# Substitutions in a nanobody designed against L-rhamnose mutarotase

The target is L-rhamnose mutarotase from Actinomycetes.

Target sequence: METVALHTRLKPGQEEAYEAAHARIPDDLDAALRAAGVRSWRIWRSGLDLFHVVEVDDYAAMMEKMHGHPADIPWQEKMDEFLDAPLDYDSGSSAAKFVWELP

Starting nanobody, numbered sequentially like the target: DVQLVESGGGLVQAGGSLGLSCAASGTDSSFYFVGWYRQAPGKQREMVATSSYSGRTKYADSAKGRFTISRDNAKNTVYLQMNSLKPEDTAVYYCNYVPSWYAPEGFQYWGQGTQVTVSS

Co-folded model of the target and the binder:
Amino acid sequence: METVALHTRLKPGQEEAYEAAHARIPDDLDAALRAAGVRSWRIWRSGLDLFHVVEVDDYAAMMEKMHGHPADIPWQEKMDEFLDAPLDYDSGSSAAKFVWELP
Amino acid sequence: DVQLVESGGGLVQAGGSLGLSCAASGTDSSFYFVGWYRQAPGKQREMVATSSYSGRTKYADSAKGRFTISRDNAKNTVYLQMNSLKPEDTAVYYCNYVPSWYAPEGFQYWGQGTQVTVSS
Repeated sequence: METVALHTRLKPGQEEAYEAAHARIPDDLDAALRAAGVRSWRIWRSGLDLFHVVEVDDYAAMMEKMHGHPADIPWQEKMDEFLDAPLDYDSGSSAAKFVWELP
Repeated sequence: DVQLVESGGGLVQAGGSLGLSCAASGTDSSFYFVGWYRQAPGKQREMVATSSYSGRTKYADSAKGRFTISRDNAKNTVYLQMNSLKPEDTAVYYCNYVPSWYAPEGFQYWGQGTQVTVSS
């Protein structure tokens, strides 16, 4: 079990459309994520910034299963309508660094 | 698994042109984000040009008007056409393929780099 934090950012003006798209994700995407080992995926928005907490059996295995998956390809295209480029343009990374937890 | 093959680097005189290419093999999938980065001796790696899934492009100020990124999703290949080259463009150029918007740095693909040298 791994917990991964992500930081992504919306293009200005896309806030409501982004939230509407997440009111109900496609059933095949939901099923694919669960089959890939995702246990939960939570998203918070503050202004244009999006913060994700993903609980997954193995993030590398999930990445391998989802890449090219027929349910994920349309979702990648849809997210490109809403998301700005990764915050770290120099590395293209969306990962947030783990700092601390209270067990 | 996924392998990146870069080509097109070399030695060119100032004012000249080079076209770089970077092909991804081992996958049939489109990539969310692709880009070209460069690192000159003694400098940090810097973004040169990027292309999003839908084809939106961004360029570093130093590249605008001279460089053009393009991609062929059917071939999983990204290109960088570099015109009006200057000695300060001398660097190792790296391609970057990001498989999804949720791919952190450790899950992205980088080429080994191709040397571009611009003589005065």

All structures and changes in binding described here are computational predictions, not laboratory measurements.

## W101T/Y102F

The first candidate, W101T/Y102F in CDR3, ranks lower than its parent, the starting design. Binder W101 lies among target T8, W41, H52, M79 and L83, whereas threonine, in a different pose, meets target S93 and S94. Phenylalanine at 102 lacks the hydroxyl and loses the hydrogen bond to target D72.

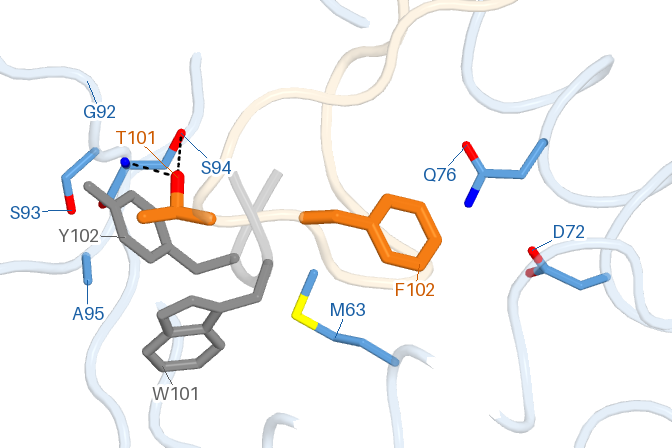
W101T/Y102F near target M63, D72 and S94, with the old binder laid onto the new pose, old side chains gray, new ones orange and target residues blue. In every panel, a dashed line is a polar contact in that particular model; a bond that most other predictions lack is treated as absent in the text.

## Y102T/A103V

Y102T/A103V ranks far lower. Threonine still touches target W41 but gives up M62, M63 and D72. Valine gains backbone hydrogen bonds with target S94, yet the pose shifts and CDR2 loses bonds to target D80 and L83.

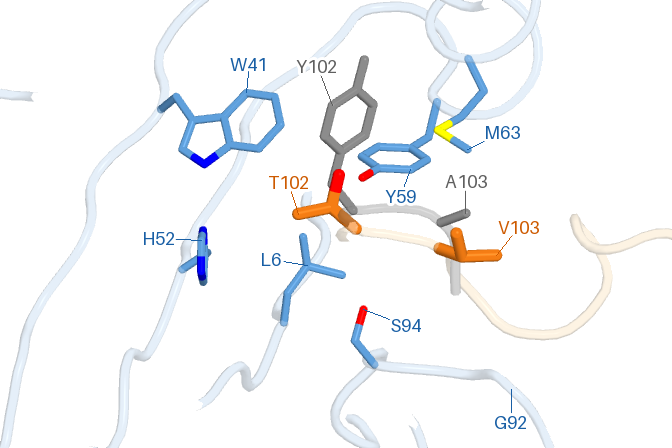
Y102T/A103V beside target W41, Y59 and S94.

## P99K/S100T

With P99K/S100T, the design ranks lower. Threonine adds a hydrogen bond to target Q76, but lysine abandons the proline's contact with target H67. Removing proline may also loosen CDR3.

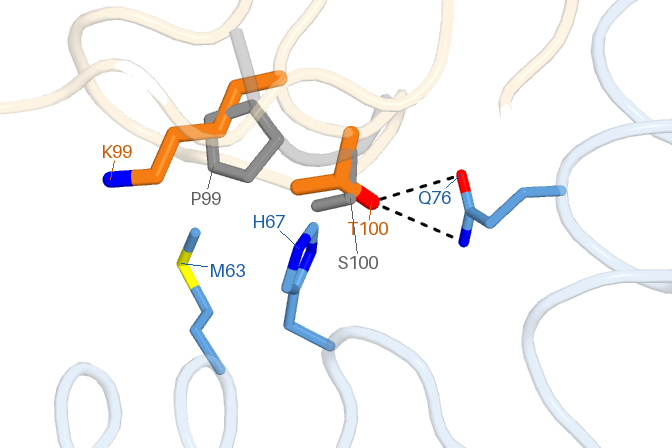
P99K/S100T beside target M63, H67 and Q76.

## F31Y/Y102S

F31Y/Y102S also ranks lower. The binder docks differently, with CDR1 residue 31 parted from target H67. Serine only grazes target Y59 and is probably too small to replace the ring that lay against target W41, M62 and M63.

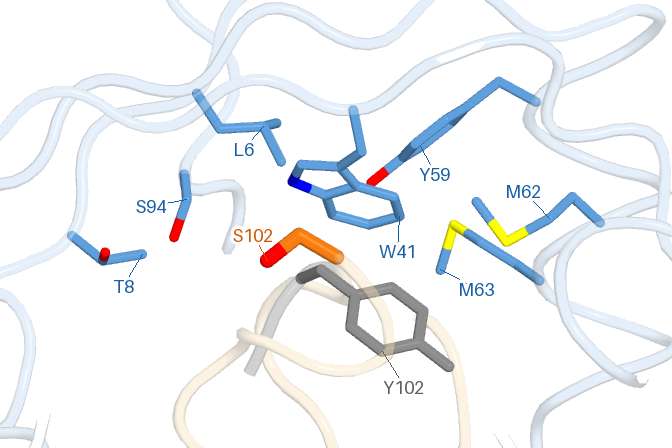
Y102S near target W41, Y59 and M63.

## S29I/W101Y

S29I/W101Y ranks higher and becomes the parent. Tyrosine keeps the backbone hydrogen bond to target Q76 and the packing on M79 and L83, while adding bonds to target D80 and the D84 backbone. A ring with a polar tip appears to suit this partly greasy, partly acidic surface. In CDR1, I29 has no lasting contact, but the pose shifts and binder F31 gains target G68 and I73. The contacts point toward Y101, although neither substitution is tested alone.

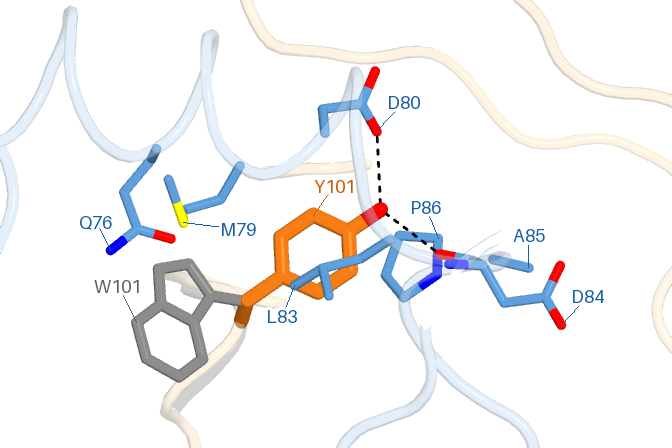
W101Y among target Q76, M79, D80 and L83.

## S100G/Y101D

Against this new parent, S100G/Y101D ranks far lower. Aspartate retains the backbone bond to target Q76 and contact with L83, but loses most of the ring's packing and brings negative charge toward target D80. Glycine withdraws from target Q76 and may make the loop more flexible.

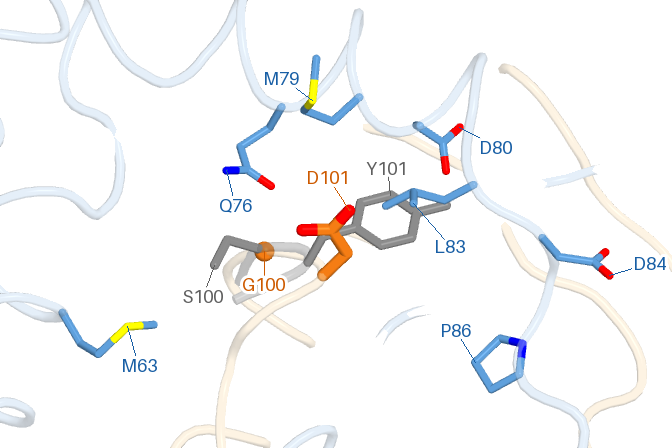
S100G/Y101D beside target Q76, D80 and L83.

## F33L/Y53L

The candidate F33L/Y53L ranks far lower. In CDR1, residue 33 loses target Q76 and D80; in CDR2, residue 53 loses target I73 and E77. Binder R56 also forfeits its salt bridge to target E77. Leucine seems to cover this helical face less well than flat rings do.

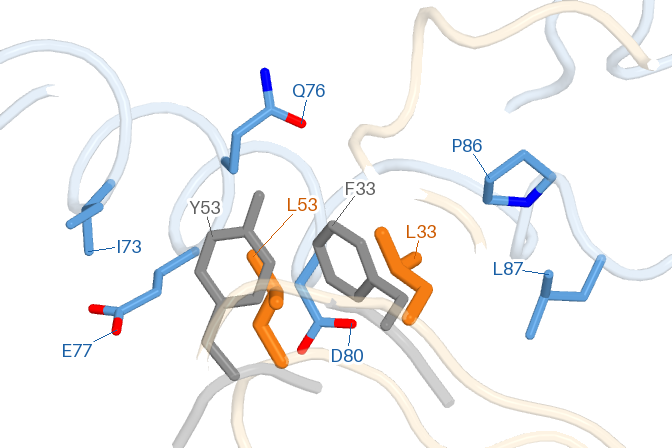
F33L/Y53L near target I73, Q76, E77 and D80.

## F31I/Y101R

F31I/Y101R places the design far lower. The pose changes, taking residue 31 from target H67, G68 and I73 to S91. Arginine might seem a good partner for target D80, but it leaves that site and makes only glancing contacts.

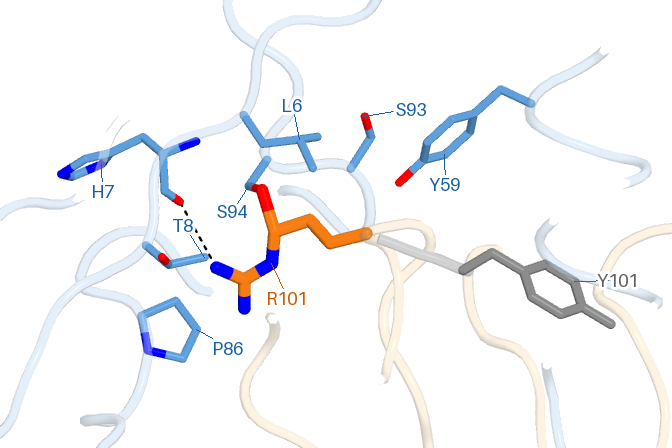
Y101R near target L6, Y59 and S93, with the old binder laid onto the new pose.

## Y102Q/E105T

Y102Q/E105T ranks far lower, and its pose is too uncertain to interpret. In the parent, binder Y102 nestles against target L6, W41 and H52 and hydrogen-bonds to W75, while binder E105 hardly reaches the target. Loss of the ring is therefore the likelier cause.

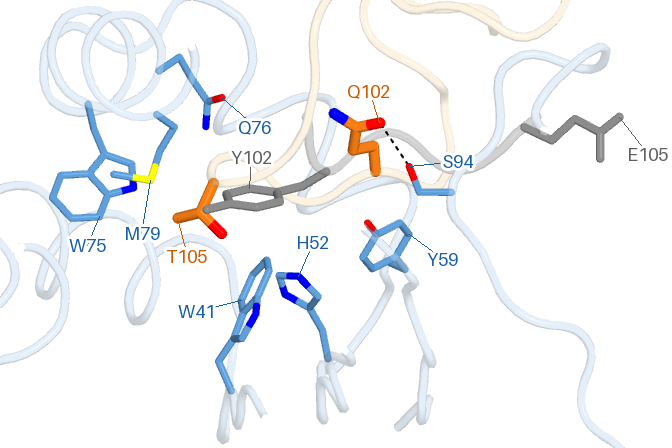
Y102Q/E105T near target W41, H52, W75 and S94.

## F31K/P99Y

F31K/P99Y ranks about level with the parent and is not retained. Lysine preserves the backbone bond to target H67 but loses G68 and I73. Tyrosine keeps target H67 and adds M63 and a hydrogen bond to E64, so gains and losses may cancel.

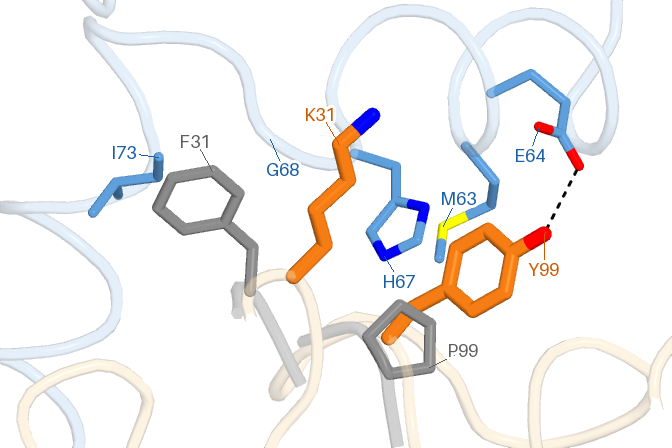
F31K/P99Y beside target M63, E64, H67 and I73.

## N96Y/F107N

Combining N96Y and F107N gives a candidate that ranks far lower. Tyrosine finds a new contact with target L87, but asparagine vacates the patch of target Y59, A60 and M63. That largely nonpolar surface is probably better served by phenylalanine.

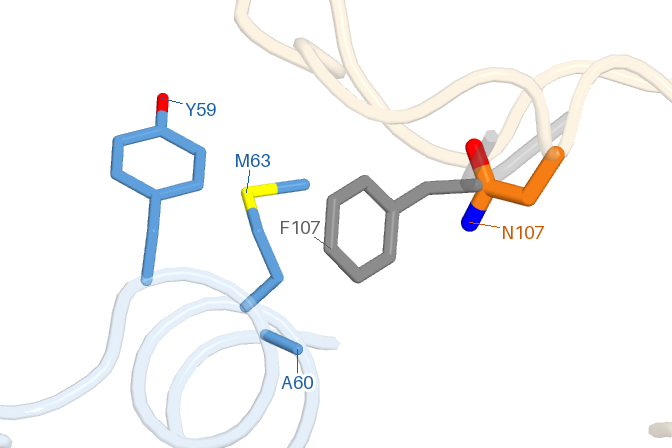
F107N beside target Y59, A60 and M63.

## V98K/P104F

V98K/P104F ranks far lower. Lysine forms a salt bridge with target D72, and residue 104 moves from target L6 and Y59 to a hydrophobic cluster including L29, L33, W41 and W75. These attractive-looking contacts belong to a different pose and presumably fail to replace those it displaces.

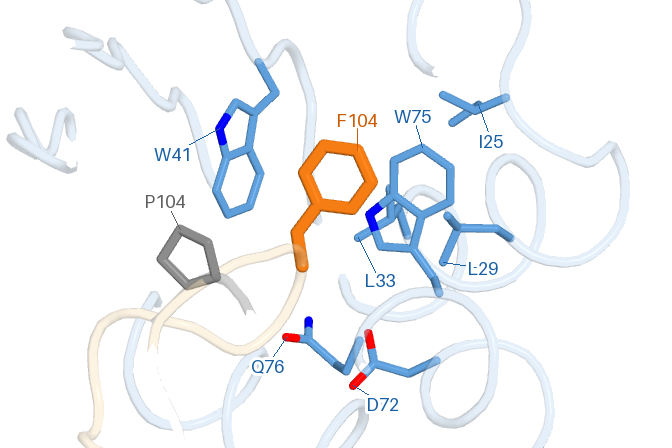
P104F among target L29, L33, W41 and W75, with the old binder laid onto the new pose.

## S52D/P104F

Paired with S52D, P104F again ranks far lower. Phenylalanine enters the same cluster in an altered pose, suggesting that proline helps maintain the parent's arrangement. In CDR2, residue 52 trades a hydrogen bond with target E77 for a position near the like-charged target E64.

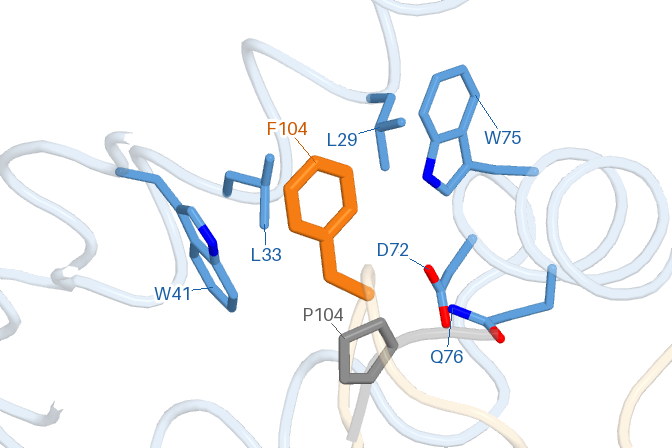
P104F near target L33, W41 and W75, with the old binder laid onto the new pose.

## Y32H/Y102M

Y32H/Y102M ranks lower. Histidine makes only slight contact with target H67, where tyrosine packed. Methionine keeps target W41 and the backbone bond to Y59 but loses L6, H52 and the bond to W75, suggesting that hydrophobicity alone is insufficient here.

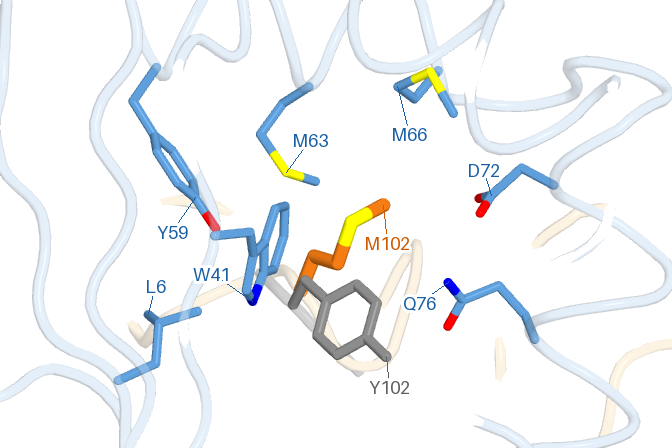
Y102M beside target L6, W41 and Y59.

## F31Y/S100H

For F31Y/S100H, the ranking is far lower. Tyrosine keeps target G68 and I73 but loses H67. Histidine adds target M63, while nearby binder Y102 loses its bond to target W75. These modest changes do not fully explain so large a drop.

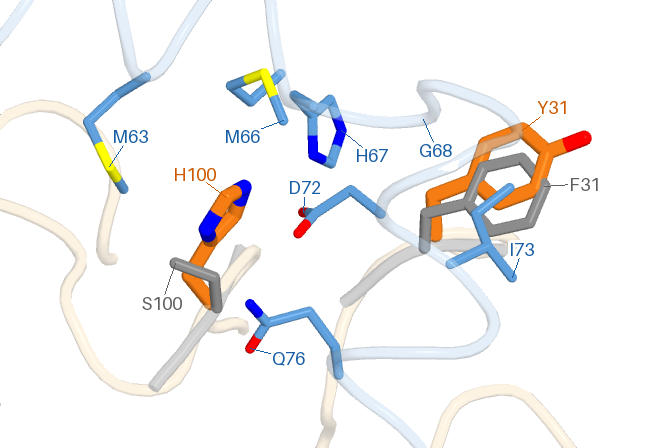
F31Y/S100H near target M63, H67, I73 and Q76.

## Y102L/A103H

Y102L/A103H falls far lower in rank. Histidine, in a new pose, reaches target H67, D72 and Q76. Leucine makes only marginal contacts and no longer occupies the tyrosine's site at target W41 and H52.

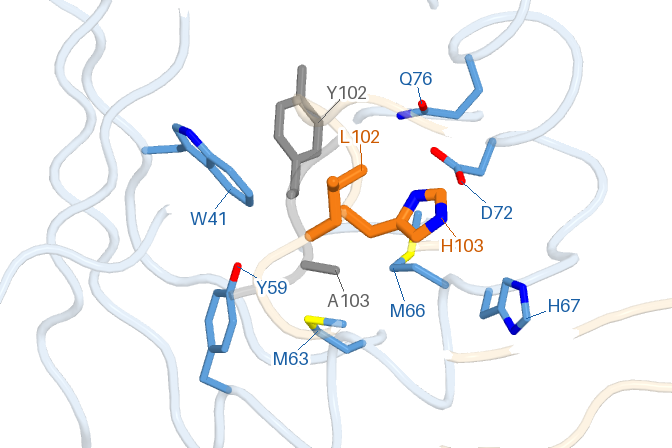
Y102L/A103H near target W41, H67, D72 and Q76.

## K58Q/V98M

K58Q/V98M ranks higher and takes over as parent. In CDR2, lysine formed a salt bridge with target D80 but lay close to target K11. Glutamine removes that possible repulsion while hydrogen-bonding to target D80 and the backbones of L83 and A85. Methionine reaches target P86, where valine had no lasting contact. Binder framework residues R45 and M47 also gain backbone pairing with target Y89 and L87, respectively. Either substitution, or both, could account for the gain.

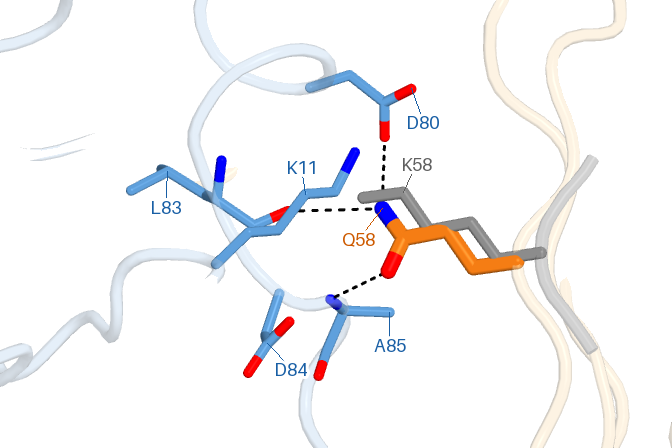
K58Q beside target K11, D80, L83 and A85.

## S52D/F107E

Relative to this parent, S52D/F107E ranks far lower. No reliable pose emerges, but in the parent's geometry aspartate would face the acidic target E77 and D80. Glutamate would put charge where phenylalanine covers target Y59, A60 and M63.

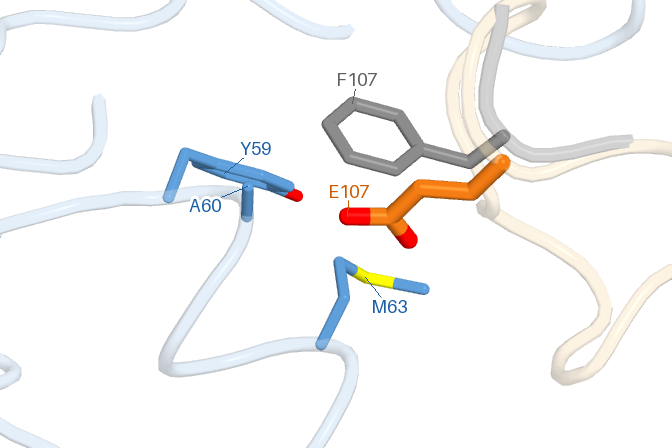
F107E near target Y59, A60 and M63, with the variant laid onto the parent's pose.

## Q58Y/Y102V

Q58Y/Y102V ranks far lower, and the binder's placement is uncertain. It removes both the amide that bonds to target D80, L83 and A85 and the ring that meets target W41 and H52; their effects cannot be separated.

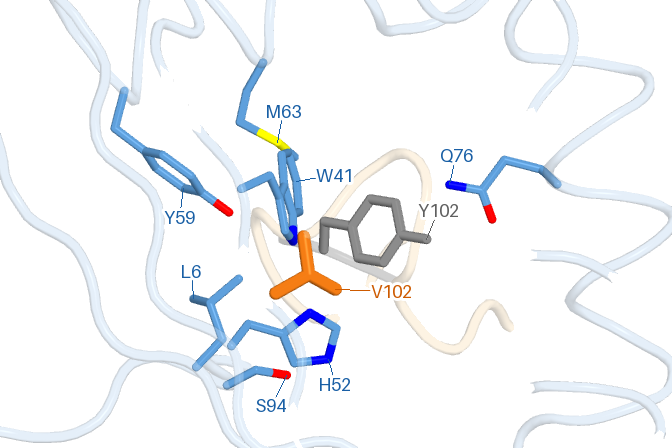
Y102V near target L6, W41 and H52.

## The final design and what the target favors

The best design carries S29I/K58Q/V98M/W101Y and ranks far higher than the start, with a confidently predicted interface.

Final sequence: DVQLVESGGGLVQAGGSLGLSCAASGTDISFYFVGWYRQAPGKQREMVATSSYSGRTQYADSAKGRFTISRDNAKNTVYLQMNSLKPEDTAVYYCNYMPSYYAPEGFQYWGQGTQVTVSS

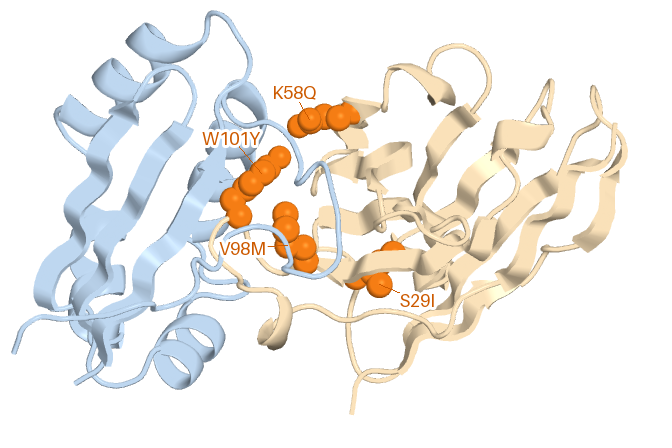
The whole final complex, with the target pale blue, the binder pale orange and side chains that differ from the start as orange spheres.

Because substitutions come in pairs, preferences at single positions are inferences. The predictions favor aromatic CDR3 anchors: Y101 against target M79, D80 and L83; Y102 against target L6, W41 and H52, bonding to W75; and F107 over target Y59, A60 and M63. Every candidate replacing Y102 ranks lower.

Around these anchors, they favor binder rings at 33 and 53 on the target's I73–D80 face, with small polar S52 and basic R56 toward its acidic residues. Neutral Q58 suits the target backbone near K11, and nonpolar M98 covers target P86. Binder positions 31 and 99, near target H67, tolerate at least one joint change.

The predictions argue against acids at binder positions 52, 101 and 107, nonaromatic replacements for the anchors, and phenylalanine in place of P104. New contacts are no sign of better predicted binding when the anchors are lost to make them.